The target was a putative type IV pilus assembly PilZ protein from Terriglobia: MEYLADRRDNRRYEIRLPLHYRVSQKGAMPRTGSGTTCDLSTSGLSFRCRRALPVGTHIEMFVDWPPRYGDIYPIDLVMTGFIVRSTGGKTGVRVASRKFRVNAAATVAYRATA

The starting design was a 70-residue minibinder: NEKEEREKENALLEKMIDLQMQIMAKYGLSPDAYAIIGQSNSATLDALENGTDVIKVLRKRIKKLEKFLQ

Predicted structure:
């Protein structure tokens, strides 16, 4: 794991985590897909995915966060923002919001075990 | 007001998330790192779900995460 300390107001960390995304499209269904983070901070994220994504559009990213809720249910770190670059298989996002969410499938399993 | 409380909540959440990223970058997911990150997220999600004072919970978790990093 490589430490990126080149941004003083918003440190970026090389952490590899799976994610799923939804890219907003006006007048159309959102484009979805999966990828893997390259680096992230609270204000920015880059990830690899198979498709080039449209710069300047809104994206929701559902990052698989390693610790589970109650040691059982997967948690997503849900980050939203705008795509600022997408070249060479790598997409960069300027993040505007972030929140935790228990995975919907894990939520069903959680209620079944409580 | 409600807007100010929501903005404060968001700022504290951002701080907590940054601390978790710092722990993952520094320690990876050692058993102790995994435990404190998981405890922090579980406590926060419980507070959000049950209507408990989320700001108070976030401040407590931030202090614990900061202590872990020191």

The site comprised target strand residues, among them Y13, I15, L40, I75, L77, R98 and F100, and loop residues including S41, T42 and the stretch from W65 to G70. Binder helix 1 lay mostly against the strands and W65, while helix 2 followed the P66 to G70 loop. All structures and outcomes were computed rather than measured, each effect coming from a comparison of predicted interfaces. Every mutant was made from and judged against the best design at the time, called the reference.

G38→L, in helix 2, was predicted to be severely damaging. The glycine had only grazed target P67. Leucine pressed against that proline, but binder S42 lost its hydrogen bond to the target G70 backbone and binder D46 stopped packing against target Y69. The added bulk probably held the helix away from the loop.

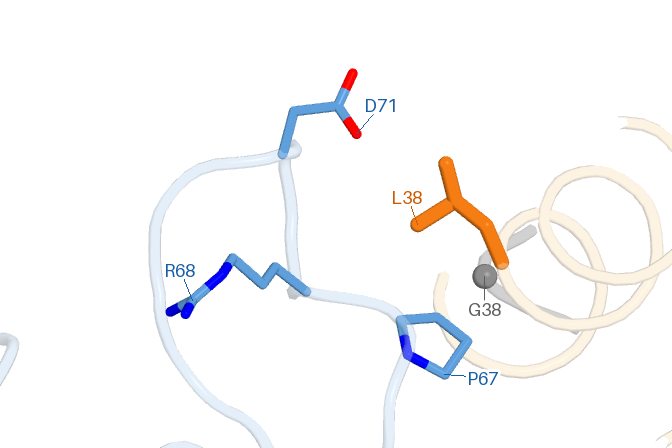
G38→L beside target P67, R68 and D71, with the old side chain gray, the new one orange and target residues blue. These views use one predicted model apiece and draw its polar contacts as dashes; the text follows the consensus of the predictions, so the two can differ.

The mutant combining Q20→W, Y34→F and N41→V underperformed badly in silico. Tryptophan exchanged a hydrogen bond to target W65 for packing against W65 and F100, and valine touched target I75 instead of F100. Phenylalanine, lacking the tyrosine hydroxyl, gave up the bond to the target P66 backbone. No single mutation could be blamed.

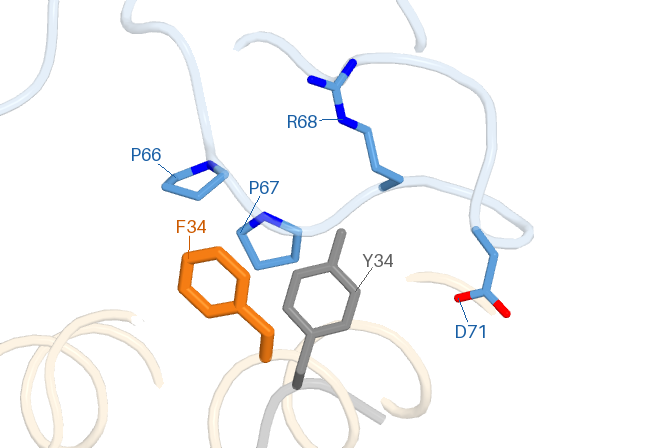
Y34→F with target P66, P67, R68 and D71.

With E14→R and M24→G, predicted binding was far weaker. E14 had bonded to target T42 and R98, and M24 had covered target I15, W65 and P66. The mutant could not be placed reliably, leaving its contacts unknown. Glycine may have both emptied a hydrophobic patch and loosened helix 1.

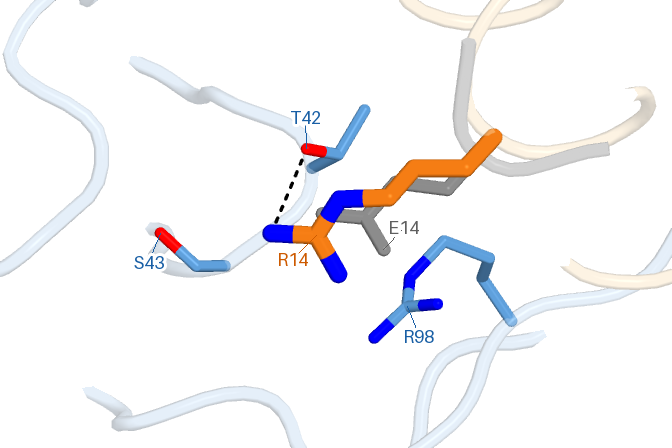
E14→R near target T42, S43 and R98.

Q22→N, A25→P and L45→M were together disfavored by the calculation. Position 22 stayed on target Y13, position 25 moved from Y13 to target I15, and methionine extended the reach of position 45 to target F100, R101 and V102. Proline lacks the backbone NH that a helix uses, which may have outweighed the added contacts.

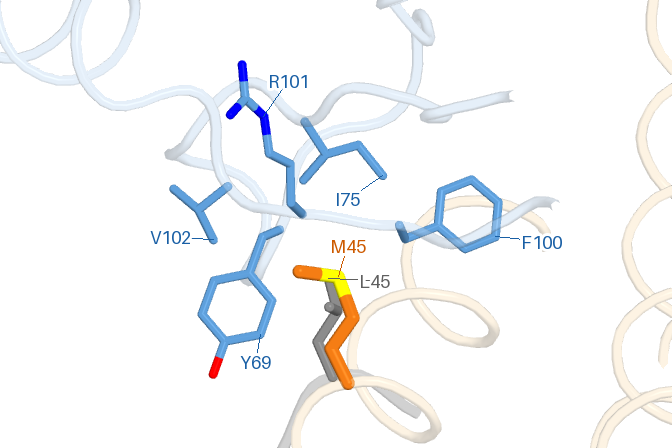
L45→M among target Y69, I75, F100, R101 and V102.

E14→K was predicted to be highly beneficial, and this mutant became the reference. Glutamate had made a hydrogen bond to target T42 and a salt bridge with target R98. Lysine merely lay against both, bringing like charges together, so the local contacts did not explain the gain. A small resettling of helix 2 may have helped, since binder A35 now touched target Y69 and binder G38 made a backbone hydrogen bond with it.

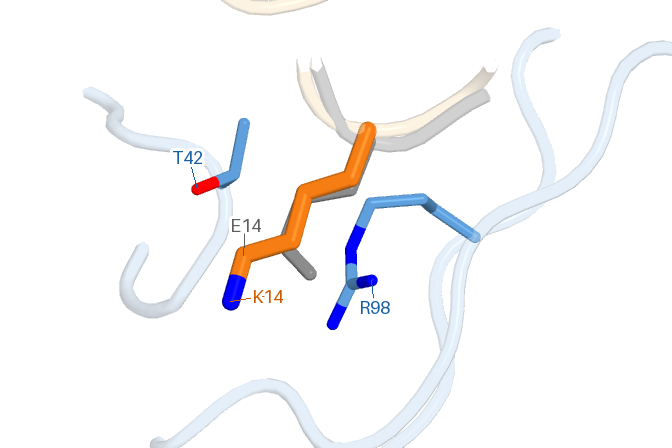
E14→K next to target T42 and R98.

The calculation strongly disfavored the combination of I17→E, K26→N and N41→L. Isoleucine had nestled against target L77, R98 and F100; glutamate formed a salt bridge with R98 but left L77. Leucine 41 dropped a hydrogen bond to the target P66 backbone, position 26 stayed out of contact, and the binder shifted. Burying a charge in a largely hydrophobic spot was a plausible cost.

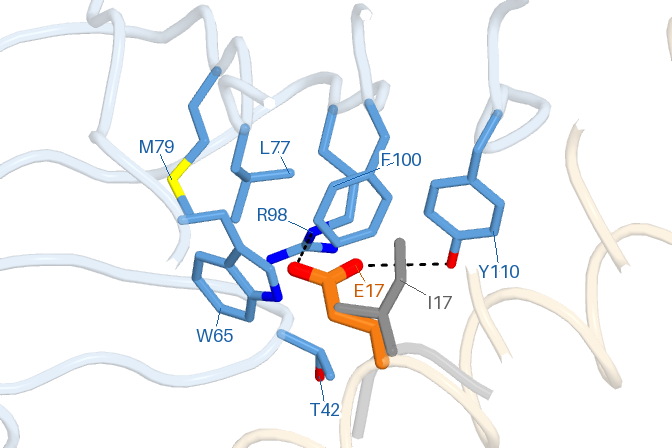
I17→E with surrounding target residues, including L77, R98 and F100.

K14→Q, A25→V and G38→W made predicted binding much weaker, and no dependable complex emerged. In the reference, K14 had rested on target T42 and R98, A25 on target Y13, and G38 against the target Y69 backbone. Crowding at position 38 would fit the earlier leucine result, although tryptophan was not tested alone.

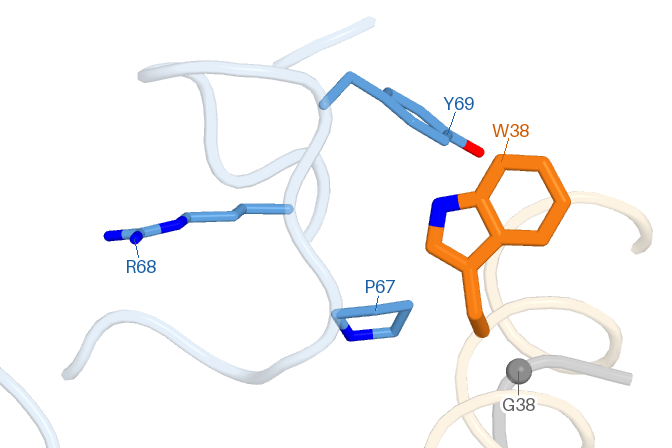
G38→W facing target P67, R68 and Y69.

The mutant carrying M21→F, K26→R and S42→T outperformed the reference in silico, and all three mutations were carried forward. Phenylalanine kept the methionine's contacts with target Y13, I15, L40, S41 and W65 and added target T42 and L77. The binder's new threonine leaned on target Y69 and bonded to the G70 backbone, where serine had bonded to that of Y69. R26 had no lasting partner. Fuller packing at 21 or 42 may have accounted for the gain.

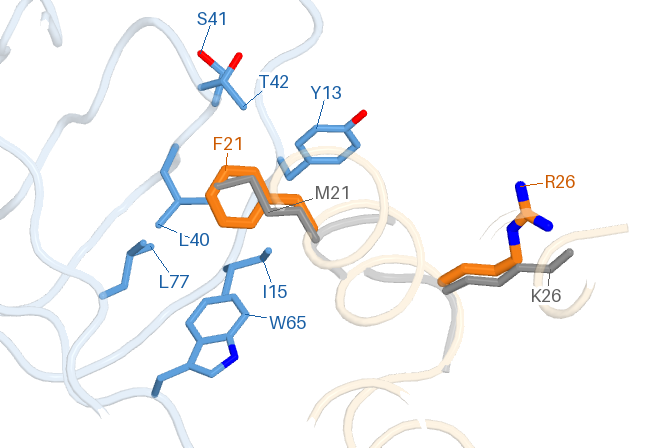
M21→F and K26→R, shown with target residues including Y13, I15, L40, W65 and L77.

Y34→K was predicted to be neutral, and the reference was retained. Tyrosine had covered target P66 and P67 and bonded to the P66 backbone, whereas lysine only brushed P67. Neither the ring nor its hydrogen bond appeared essential in this background.

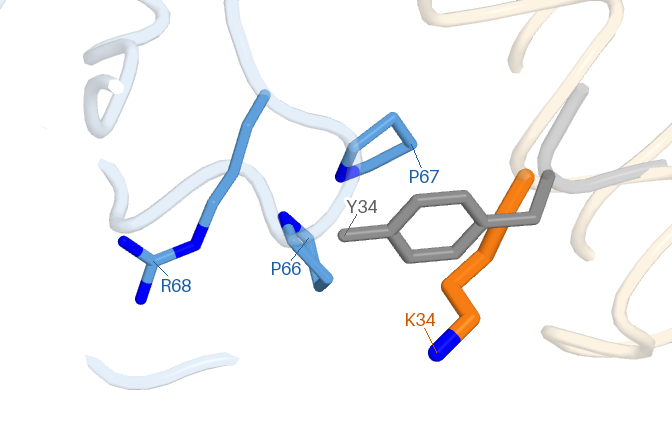
Y34→K alongside target P66, P67 and R68.

M24→F, L29→F and Q39→R left predicted binding about the same and were not kept. At 24, phenylalanine held target W65 and gained P67 but lost I15, L17 and P66. In the binder loop, F29 held target P66 and traded P67 for L17, so the two rings may have compensated for each other. Position 39 remained free of steady contact.

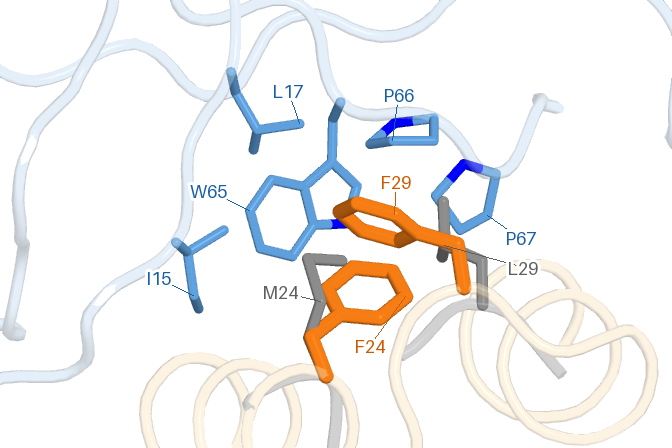
M24→F and L29→F with target I15, L17, W65, P66 and P67.

Q20→F with Y34→L was predicted to be advantageous and gave the new reference. Phenylalanine lay against target W65 and F100 without the glutamine's hydrogen bond to W65, which binder N41 now supplied. Leucine covered target P66 and P67 without bonding to the backbone, and binder M24 reached P67. A nonpolar ring at 20 plausibly suited its two aromatic neighbors better than an amide did.

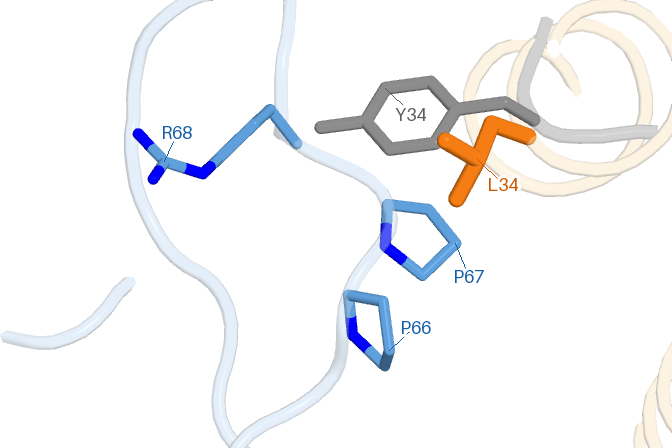
Y34→L beside target P66, P67 and R68.

On its own, L45→M was predicted to be tolerated, with too little change to replace the reference. Both side chains touched target Y69 and F100, and methionine also reached R101. This suggested that the earlier mutant containing it had suffered from Q22→N or A25→P, though the background had since changed.

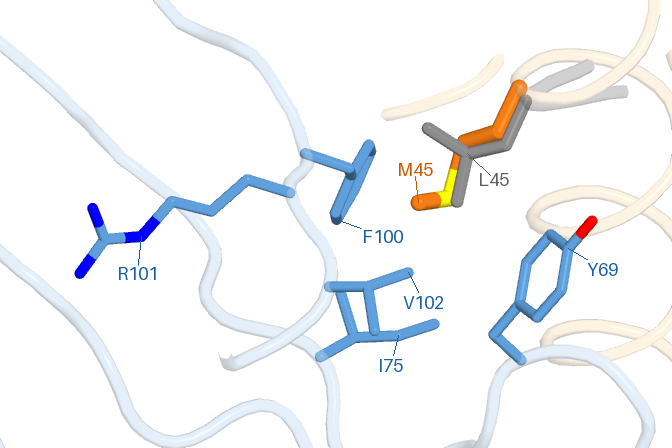
L45→M near target Y69, I75, F100, R101 and V102.

K14→T together with F21→M came out neutral in the calculation, so the reference stood. Threonine stayed on target T42 and replaced the like-charge pairing with a hydrogen bond to target R98. Methionine lost the ring's contacts with target T42, W65 and L77. A gain may have offset a loss, or both effects were small; either way, a positive charge at 14 seemed unnecessary.

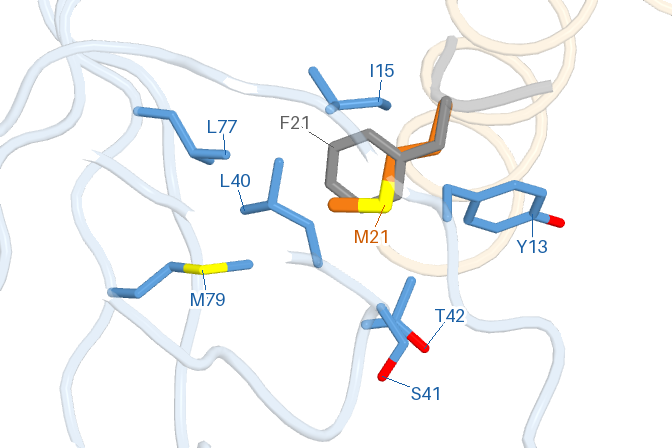
F21→M among target residues including Y13, I15, L40, S41 and L77.

When F21→M was joined by G38→A and T42→K, the result was predicted to be highly deleterious, with no trustworthy placement of the binder. G38 had skimmed target P67 and R68, and binder T42 had held target Y69 and the G70 backbone. Because methionine at 21 had been accommodated before, suspicion fell on the two mutations facing that loop.

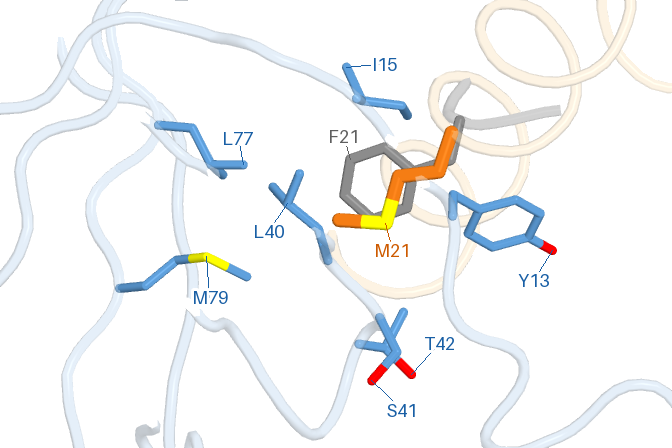
F21→M shown against target residues including Y13, L40, T42 and M79.

Predicted binding was weaker with N1→S and F20→Q. Position 1 had no stable target contact in either form. Glutamine recovered its hydrogen bond to target W65, but binder N41 lost its own bond to W65 and its contact with target I75, while binder M24 left target P67. This near-isolated reversal supported phenylalanine as the useful half of the earlier Q20→F and Y34→L pair.

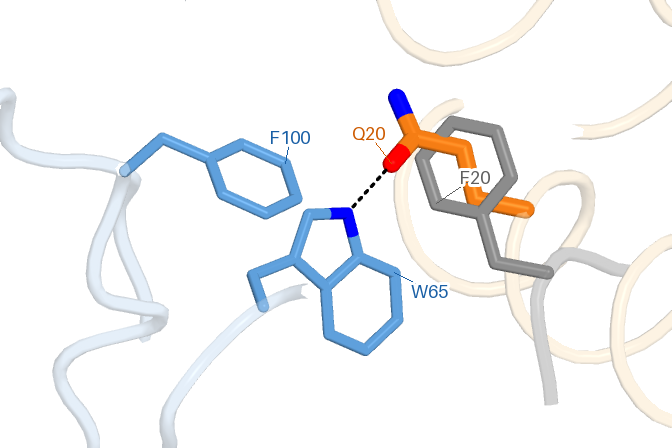
F20→Q with target W65 and F100.

I37→W underperformed by a wide margin in silico. Isoleucine had fitted against target W65 and P67, whereas tryptophan sat on P66 and P67. The binder moved, and its D18 and M24 lost packing against target Y13 and P67, respectively. The indole was probably too large for the space beside W65.

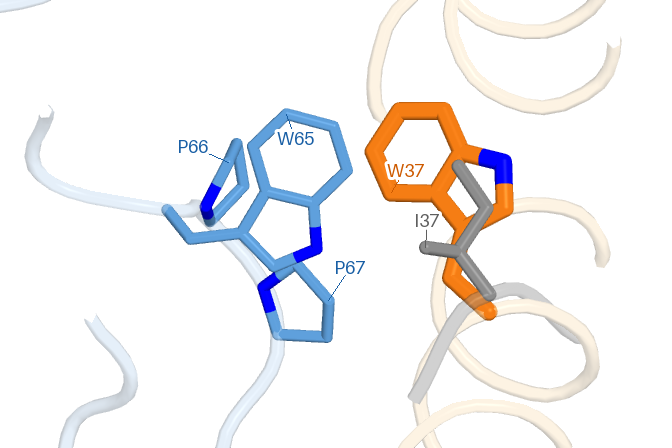
I37→W next to target W65, P66 and P67.

The pair F21→W and N41→L was heavily disfavored by the calculation, which found no convincing bound arrangement. F21 had filled the pocket lined by target Y13, I15, L40, W65 and L77, and N41 had bonded to W65. Overfilling that pocket, removing the polar partner of W65, or both could have been responsible.

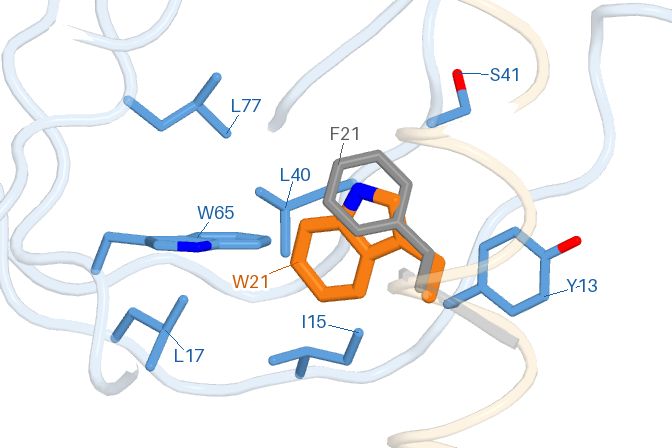
F21→W, with the mutant superimposed on the reference pose, among target residues including Y13, I15, L40, W65 and L77.

M24→S, L29→F and N41→D were predicted to be damaging as a set. Serine kept only target I15 from the methionine's patch of I15, W65, P66 and P67, although F29 spread from target P66 onto L17, W65 and P67. Aspartate preserved the hydrogen bond to W65 but brought a charge against target I75 and F100. Either the lost bulk or that charge might have explained the decline.

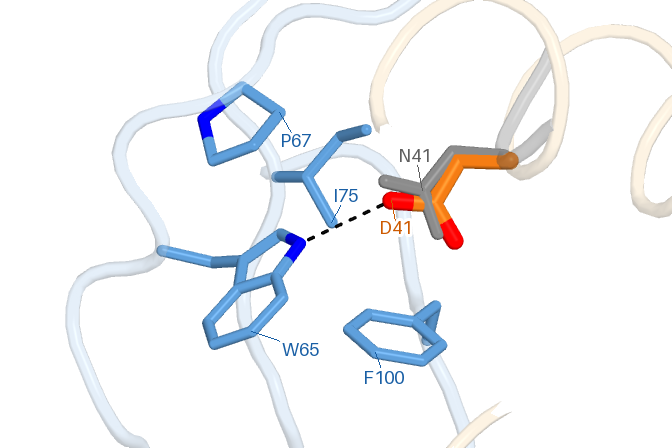
N41→D near target W65, P67, I75 and F100.

N41→L with L45→Y gave far weaker predicted binding. Leucine touched target W65 and F100 but could not make the asparagine's hydrogen bond, and tyrosine kept target Y69 while exchanging F100 for Y110. Every mutant with a hydrophobic residue at 41 had fared badly, hinting at a need for polarity there, although each carried other mutations.

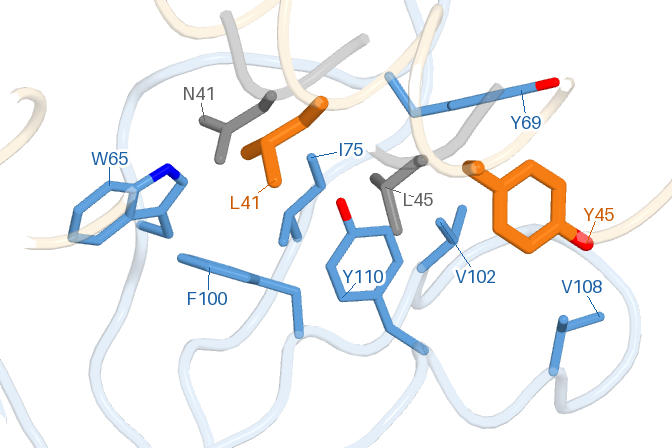
N41→L and L45→Y with target residues including W65, Y69, I75, F100 and Y110.

The best design overall carried E14→K, Q20→F, M21→F, K26→R, Y34→L and S42→T. Its interface was confidently modelled, and its predicted binding was far stronger than that of the start. Its sequence was: NEKEEREKENALLKKMIDLFFQIMARYGLSPDALAIIGQSNTATLDALENGTDVIKVLRKRIKKLEKFLQ

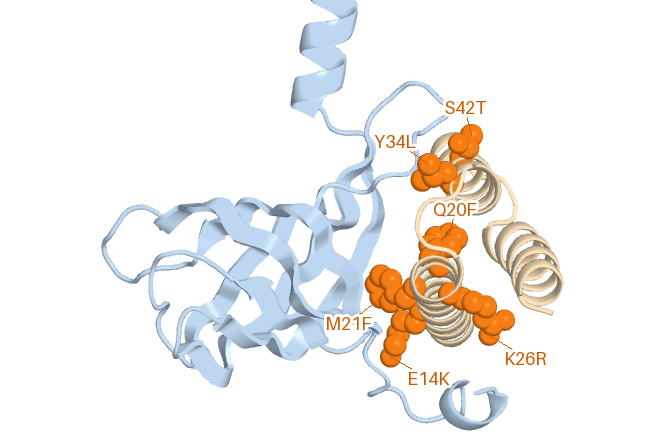
The whole final complex, with the target pale blue, the binder pale orange and side chains that differ from the start as orange spheres.

Against this target, the predictions favored a hydrophobic face on binder helix 1: I17 against target R98 and F100, phenylalanine at 20 against target W65 and F100, phenylalanine or methionine at 21 in the pocket by target Y13, I15 and L40, and a sizeable nonpolar residue at 24. At the edge, binder D18 bonded to target Y13, and R26 paired with target E2 in the final model. Lysine was preferred to glutamate at 14 despite the neighboring target R98, and threonine appeared acceptable.

On helix 2, the favored pattern was a close fit to the target loop: glycine at 38, isoleucine at 37, a neutral polar residue at 41 bonding to target W65, and threonine at 42 with aspartate at 46 along target Y69 and G70. Position 45 accepted leucine or methionine, and 34 was permissive. The calculation argued most directly against added bulk at 37 and 38. On the weaker evidence of combined mutations, it also disfavored charge at 17, tryptophan at 21, small residues at 24, proline at 25 and hydrophobic side chains at 41.